Editing a minibinder against a DUF1543 domain

The target was a DUF1543 domain-containing protein from Pseudomonadota, and the sequence used may represent one domain of it.

Target sequence: MPKLHMFYLGGNAGRSNIEVHDIQFAVCDNYREAVPALKAAWFGDADKIHIDGWQIVEWADGYDIAVSETPKTKMPSEHAPRLYFANVGGYRAGQLAEAHAFGLFAAATPAEAKQKALQTLLTDSYVQQHKDNLKDVDNLLALDRIGNFHIRLTPNPHGKPAEIGFQGYLPI

Its binding site combined a helix, neighboring strands and several loops, and the binder was a helical miniprotein of 65 residues.

Starting binder sequence: MTEEEKERLRRNAPIIKAAYRQMSPGEQKRFRKELRQAAQESFLQGKYEDLVLLNRLYYFIVYKR

In silico complex, binder last:
Amino acid sequence: MPKLHMFYLGGNAGRSNIEVHDIQFAVCDNYREAVPALKAAWFGDADKIHIDGWQIVEWADGYDIAVSETPKTKMPSEHAPRLYFANVGGYRAGQLAEAHAFGLFAAATPAEAKQKALQTLLTDSYVQQHKDNLKDVDNLLALDRIGNFHIRLTPNPHGKPAEIGFQGYLPI
Amino acid sequence: MTEEEKERLRRNAPIIKAAYRQMSPGEQKRFRKELRQAAQESFLQGKYEDLVLLNRLYYFIVYKR
């Protein structure tokens, strides 16, 4: 049975001196099934892409996460949670490069998801050291559907994220 | 996107690139974000022809000299 996967990708773009990275999603039984889609989604150099890791997404932020090819026929309430991916960037004192963190959140609205991400990600003491806000949500993505698969959330306050399925270096 | 819209993007890519190069850094950042968001939406909807076109356009405008 295929499951939602979150892939951490790396590679180069143009003549970059450091690698670029991205998070991408696919519904699959194994990573090899996702490779064509991941390559199609890659924004960098076509011959410079590798999978650095993936995690099967079965729980996030108090909800079990399942996929289904059959859409619900009933309209969900406006208060029903949706799955969001958020990427937050921020600066630490004395560090040249912006720090980044990402996560998955269940929220009824984009504003709620953004607030959860800011409260949860990059919370160490160095990130906001000036009165200008140096931490913000760089990207917010609603994951209601991936292709023909619909994402379904069921409350489970006692769950936890699955273990990381892979962490390494797989050129594709 | 319709086939007409895709063909217009292909035809106008050099003009769009030239316009991008004249943008301020802030305008360029907004343009990059919007184009990446459109590509991501295409991917999530399974519109892979649109996705490939938008990613190749992004590479051409942003990275290719």

Nothing was measured in a laboratory: every structure and every outcome here came from computation.

In the starting model, the binder's second helix carried Arg36, which formed a salt bridge with target Asp22, and Gln40, which hydrogen-bonded to target Gln24. Further along, binder Phe43 lay between a target strand and helix, while binder Leu44 rested on target Leu141 and Ile146. The binder's third helix ran past target Ala40 and Ala41 and on to the loops. Both chains had a Phe43, so the two need to be kept apart. Each round edited the best design so far, called the incumbent, and was judged against it.

Round 1 changed binder Asn55 to Trp, and our calculations indicated that this disfavored complex formation. From the third helix, Asn55 had hydrogen-bonded to the backbone of target Ala40 and Ala41. The variant could not be placed reliably on the target. A small amide can approach a backbone closely, and a bulky indole probably could not reproduce that fit.

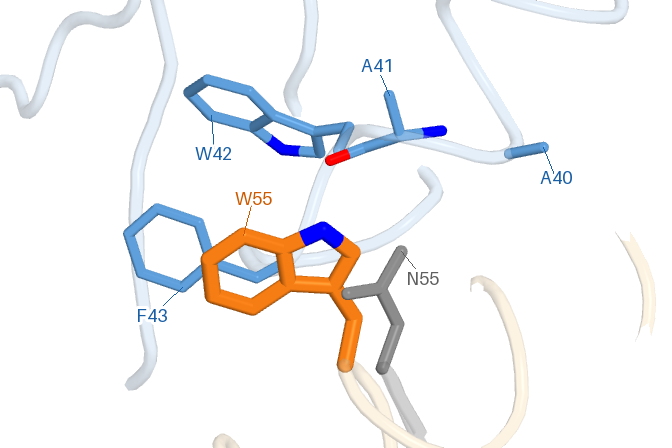
Binder Asn55 to Trp, with the old side chain in gray, the new one in orange, and target Ala40, Ala41, Trp42 and Phe43 in blue. Here and below, any dashes link polar atoms that lie close in one sampled model; the text follows the consensus of the predictions, so the two can differ.

Round 2 paired Gly46 to His with Arg65 to Tyr. Put simply, the binder was predicted to stick less tightly. Both positions lay in binder loops: Gly46 had grazed target Gly147, and Arg65 had leaned on target Arg15 despite their shared positive charge. Removing that repulsion might seem helpful, but with two edits and no dependable model of the complex, neither effect could be read separately.

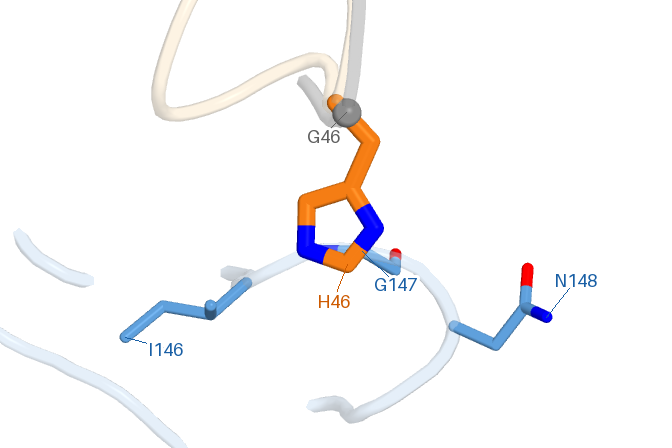
Binder Gly46 to His, near target Ile146, Gly147 and Asn148.

Round 3 changed binder Phe43 to Glu, which, according to the prediction, made the binder worse at holding the target. The phenyl ring had nestled among target Gln24, Phe25, Ala37 and Ala41, whereas the variant found no convincing bound position. Burying a carboxylate is costly without a compensating partner, and this largely nonpolar pocket probably offered none.

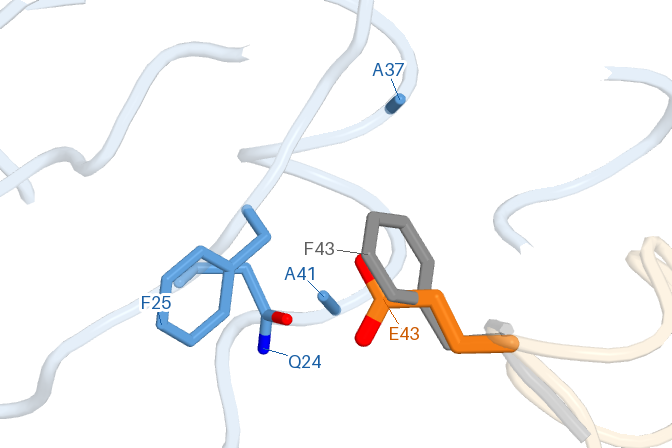
Binder Phe43 to Glu, overlaid on the earlier design's pose, with target Gln24, Phe25, Ala37 and Ala41.

In round 4, introducing Phe43 to Tyr into the binder greatly raised its predicted affinity. Tyrosine kept the ring's contacts with target Gln24, Phe25, Ala37 and Ala41 and added a hydrogen bond to the backbone of Phe25. The likely lesson was that a hydroxyl at the tip of the ring could satisfy a backbone group without sacrificing any packing. This variant became the incumbent, and Tyr43 was carried forward.

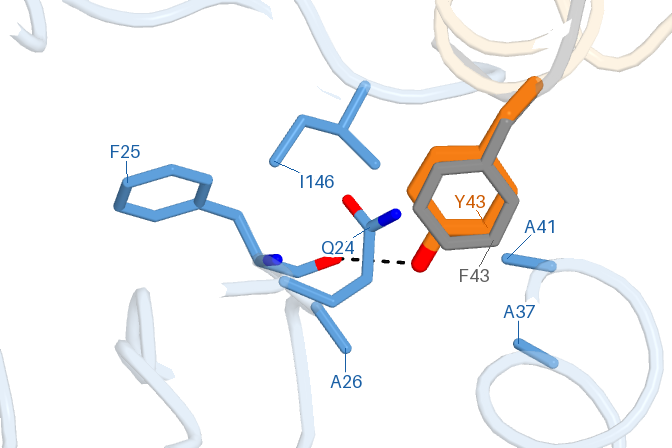
Binder Phe43 to Tyr, among target Gln24, Phe25, Ala26, Ala37, Ala41 and Ile146.

Round 5 assessed binder Lys33 to Gln together with Tyr63 to Arg; the variant was computed to bind far less strongly than the incumbent. Lys33, in the second helix, had hydrogen-bonded to the backbone of target Asp138, and Tyr63, in the third, had covered target Ala13 and Gly14. The new complex was too uncertain to interpret. Shortening the lysine or putting a charge in place of the ring could each have contributed.

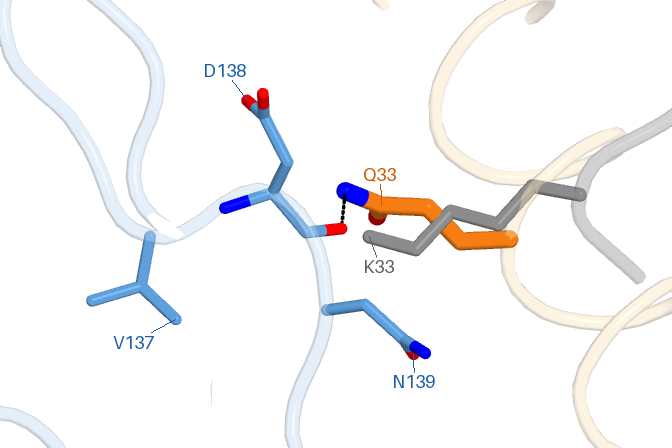
Binder Lys33 to Gln, beside target Val137, Asp138 and Asn139.

Round 6 repeated binder Asn55 to Trp, now alongside Tyr43, and the calculations indicated that it strongly disfavored complex formation. Again the edit removed the amide that bonded to the backbone of target Ala40 and Ala41, and again no trustworthy arrangement emerged. A better anchor on the second helix apparently did not make tryptophan acceptable here.

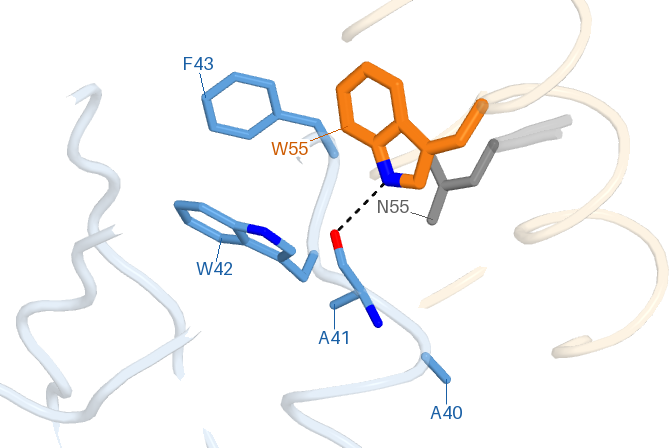
Binder Asn55 to Trp, facing target Ala40, Ala41, Trp42 and Phe43.

Round 7 combined Gly46 to Gln with Tyr63 to Met, and the binder was expected to stick much less tightly. Gln46 lay against target Gly147, while Met63 kept the contact with target Ala13 and traded Gly14 for target Phe43. Elsewhere, binder Leu44 shifted from target Leu141 to Ile146, binder Tyr59 lost its packing against target Gly44, and a backbone hydrogen bond between binder Gln45 and target Arg145 disappeared. Glycine permits turns that other residues resist, so replacing it may have strained the loop, although neither edit was tested alone.

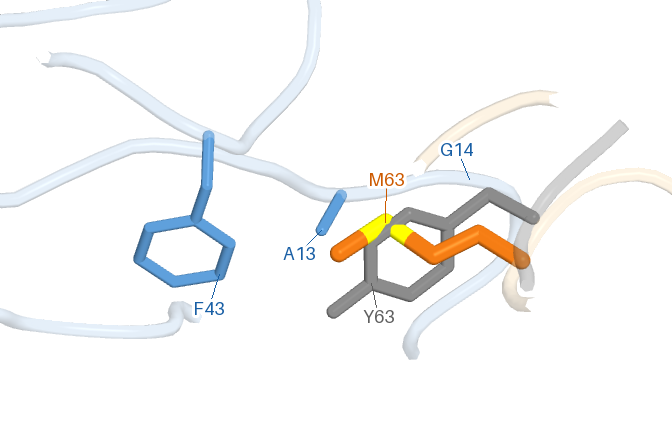
Binder Tyr63 to Met, with target Ala13, Gly14 and Phe43.

Round 8 changed Leu35 to Ile and Tyr43 to Lys, which by prediction left the binder far worse at holding the target. Leu35, in the second helix, had made no lasting contact with the target, whereas Tyr43 had supplied both packing and a hydrogen bond. No reliable complex was obtained. A charged lysine in the pocket was the more obvious suspect, but isoleucine could also have disturbed the helix.

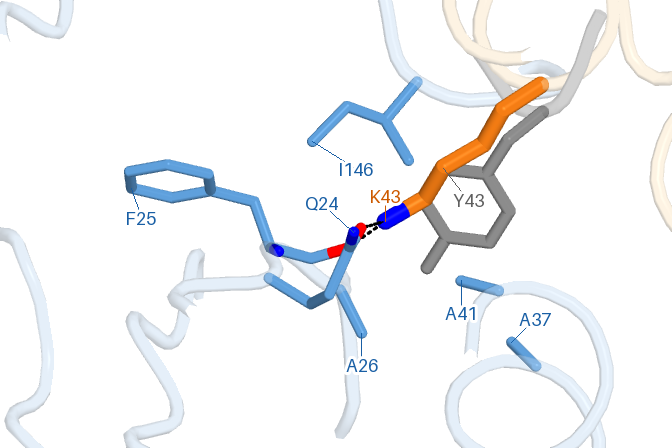
Binder Tyr43 to Lys, among target Gln24, Phe25, Ala37 and Ala41.

In round 9, introducing Tyr43 to Asn sharply lowered the binder's modelled affinity. Asparagine made a hydrogen bond to target Gln24 but gave up the ring's packing and its bond to the target Phe25 backbone. Binder Val52 gained contact with target Ala40, while binder Gln45 lost its bond to target Arg145. A hydrogen bond from a short side chain seemed a poor substitute for filling the pocket.

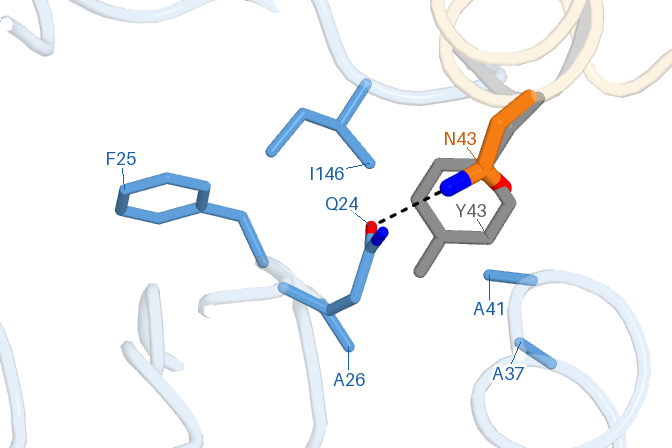
Binder Tyr43 to Asn, with target Gln24, Phe25, Ala37 and Ala41.

Round 10 assessed binder Tyr43 to Ile with Tyr58 to Asp; predicted binding was far weaker than the incumbent's. Tyr58, in the third helix, had only brushed target Phe43, and the variant had no well-defined position on the target. Isoleucine is nonpolar but lacks the reach and hydroxyl of Tyr43, while aspartate may have brought a charge near the target's ring. The loss could not be divided between them.

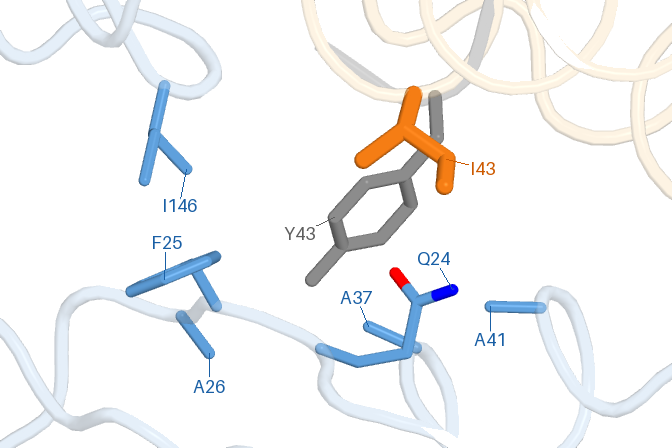
Binder Tyr43 to Ile, beside target Gln24, Phe25, Ala37 and Ala41.

Round 11 changed binder Leu53 to Val, which our calculations found roughly neutral toward complex formation. Neither side chain at this third-helix position touched the target consistently, which probably explained the tolerance. Binder Leu44 picked up a contact with target Ile146 without evident benefit, and the edit was not kept.

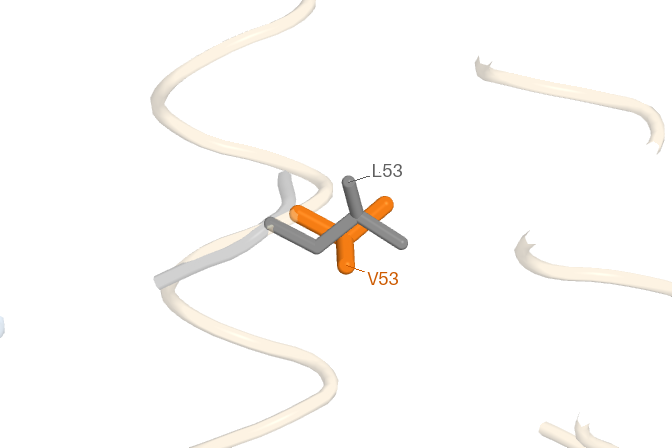
Binder Leu53 to Val, with no target residue near enough to be drawn.

Round 12 changed the neighboring Val52 to Ile, and the binder was predicted to stick about as before. Valine had no persistent target contact in the incumbent, and the extra carbon of isoleucine created none. The incumbent kept its valine.

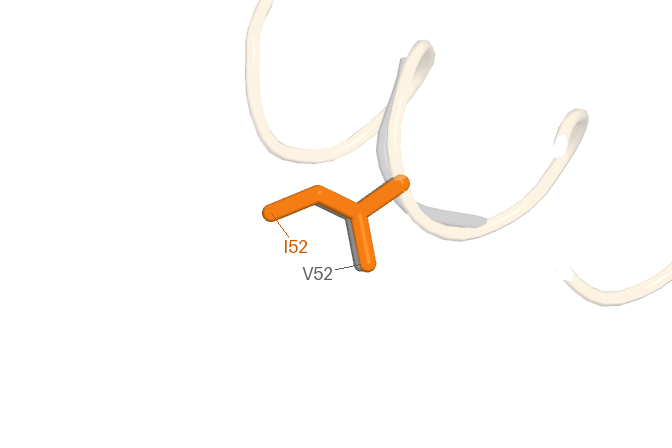
Binder Val52 to Ile, with no target residue within drawing range.

Round 13 joined Leu44 to Val with Leu51 to Glu. According to the prediction, the binder became much worse at holding the target. Leu44 had pressed against target Leu141 and shared a backbone-to-backbone hydrogen bond with target Gly147, while Leu51, in the third helix, had covered target Ala40 and Ala41. The variant's placement was uncertain. Valine may have fallen short of the leucine's reach, glutamate may have been ill suited to the alanine methyl groups, or both.

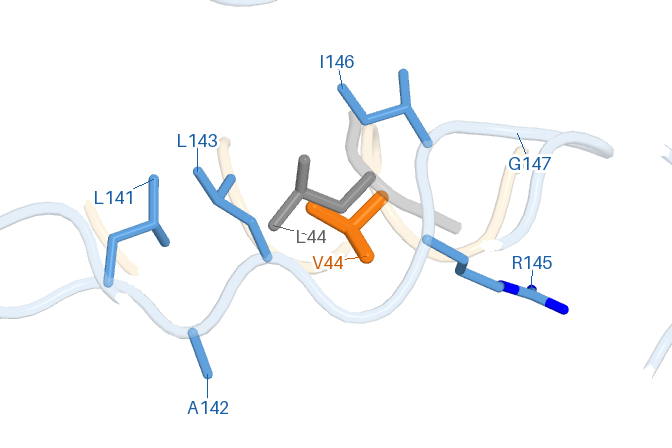
Binder Leu44 to Val, overlaid on the earlier design's pose, with target Leu141, Arg145, Ile146 and Gly147.

In round 14, introducing Tyr43 to Met and Tyr63 to Phe lowered the binder's computed affinity. Methionine still reached target Ala37 and Ala41 but lost Gln24 and Phe25, including the backbone hydrogen bond. Phe63 touched target Ala13 and Phe43 instead of Ala13 and Gly14. As in round 9, binder Val52 met target Ala40, and binder Gln45 released target Arg145. A flexible nonpolar chain appeared to do only part of the job of Tyr43, though this pair alone could not establish that.

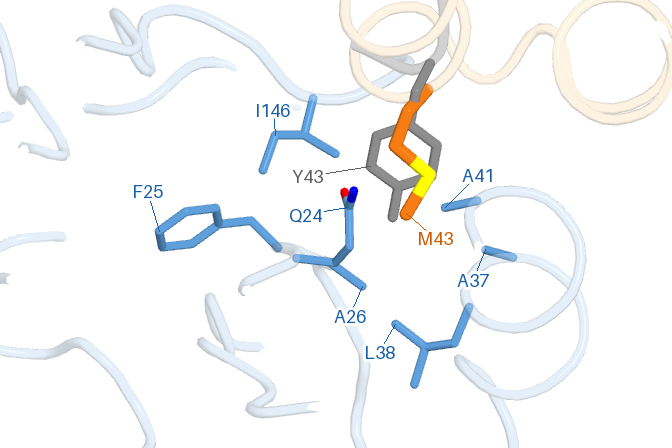
Binder Tyr43 to Met, among target Gln24, Phe25, Ala37, Leu38 and Ala41.

Round 15 assessed binder Tyr63 to Phe alone; the variant was predicted to bind about as strongly as the incumbent. The ring again kept target Ala13 and exchanged Gly14 for target Phe43, so the hydroxyl seemed dispensable at this position. That pointed to Met43 as the likely cause of the previous round's loss. The incumbent was unchanged.

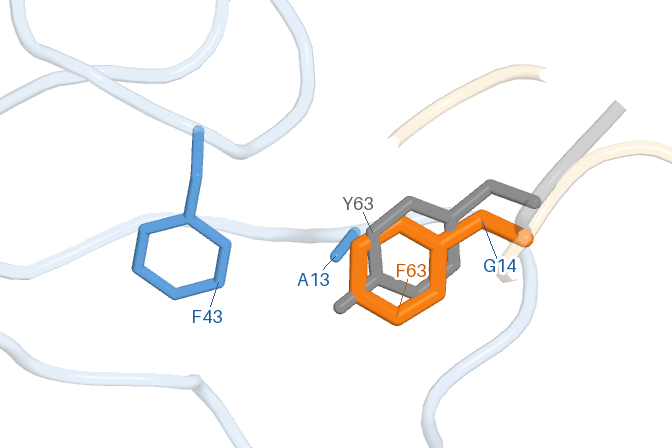
Binder Tyr63 to Phe, near target Ala13, Gly14 and Phe43.

Round 16 changed binder Leu51 to Phe, and the calculations indicated that this heavily disfavored complex formation. Leucine had sat directly against target Ala40 and Ala41, and the variant yielded no credible bound structure. Since both side chains are hydrophobic, size or shape was the probable trouble: a rigid ring may not have fitted between the closely apposed helices.

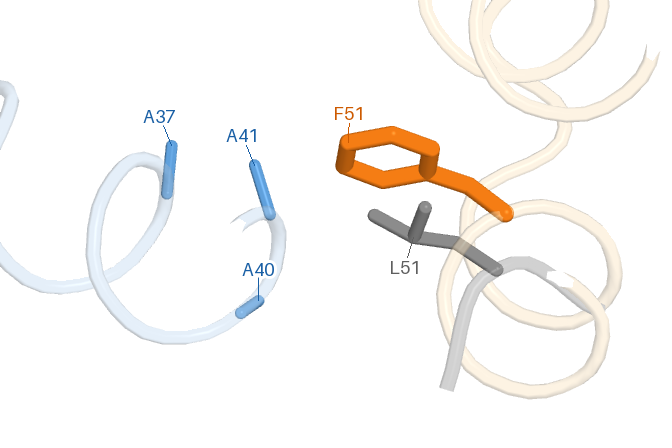
Binder Leu51 to Phe, facing target Ala37, Ala40 and Ala41.

Round 17 combined Leu51 to Thr with Tyr63 to Phe. Put simply, the binder was predicted to stick far more tightly. Thr51 only skimmed target Ala40 and Ala41, but other binder residues gained contacts: Tyr48 with target Ala37, Val52 with target Ala40, and Leu44 with target Ile146. Phe63 again lay against target Ala13 and Phe43. The bond between binder Gln45 and target Arg145 was lost here too, so it was apparently not essential.

Because Phe63 alone had been neutral, the gain probably depended on Thr51, either by itself or in concert with Phe63. One reading was that a smaller side chain let its neighbors settle onto the target helix. Both edits were kept.

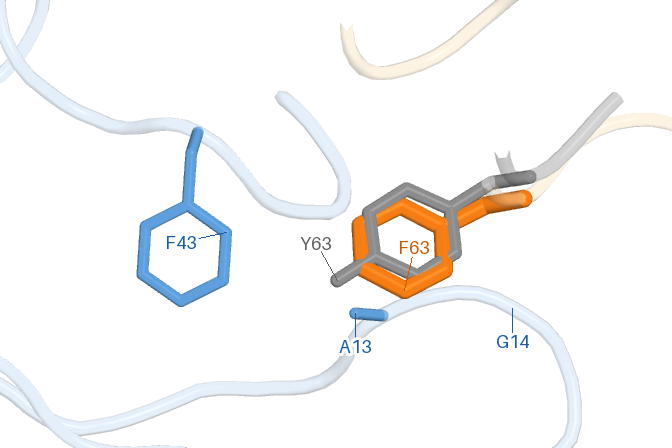
Binder Tyr63 to Phe, beside target Ala13, Gly14 and Phe43.

That variant was the best design overall. It carried Phe43 to Tyr, Leu51 to Thr and Tyr63 to Phe, its interface was modelled with confidence, and its predicted binding was far better than that of the starting design.

Final binder sequence: MTEEEKERLRRNAPIIKAAYRQMSPGEQKRFRKELRQAAQESYLQGKYEDTVLLNRLYYFIVFKR

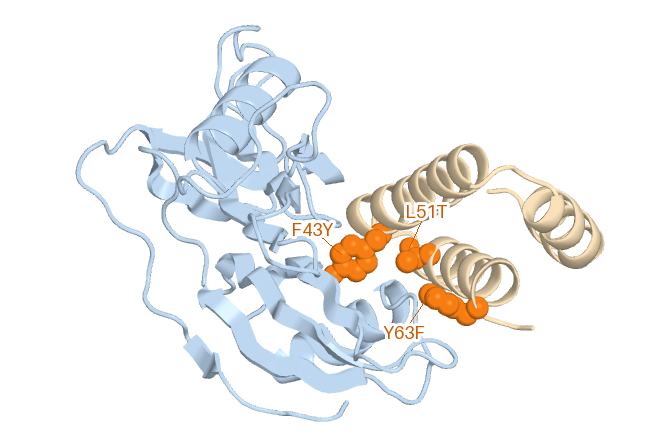
The whole final complex, with the target in pale blue, the binder in pale orange, and the side chains that differ from the start as orange spheres.

For this target, the predictions favored tyrosine at binder position 43, the only residue tried that both packed among target Gln24, Phe25, Ala37 and Ala41 and hydrogen-bonded to the Phe25 backbone. They favored asparagine over tryptophan at position 55, against the backbone of target Ala40 and Ala41. At position 51 they favored a small threonine, tested only alongside Phe63, with binder Tyr48 and Val52 covering the target helix. Either tyrosine or phenylalanine served at position 63, and conservative edits at positions 52 and 53 made little difference when tried.

The favored design also retained contacts whose importance was never tested separately. On the binder's second helix, Arg36 paired with target Asp22, Gln40 bonded to target Gln24, and Leu44 met the hydrophobic target Leu141 and Ile146. On its third, Arg56 bonded to the backbone of target Trp42 and Gly44, Tyr58 lay on target Phe43, and Tyr59 bonded to target Asp45.

The predictions argued against charged or short side chains at binder position 43 and against bulky rings at positions 51 and 55. More tentatively, since the evidence came from paired edits, they argued against replacing binder Gly46, shortening Leu44, or placing a charge at position 51, 58 or 63.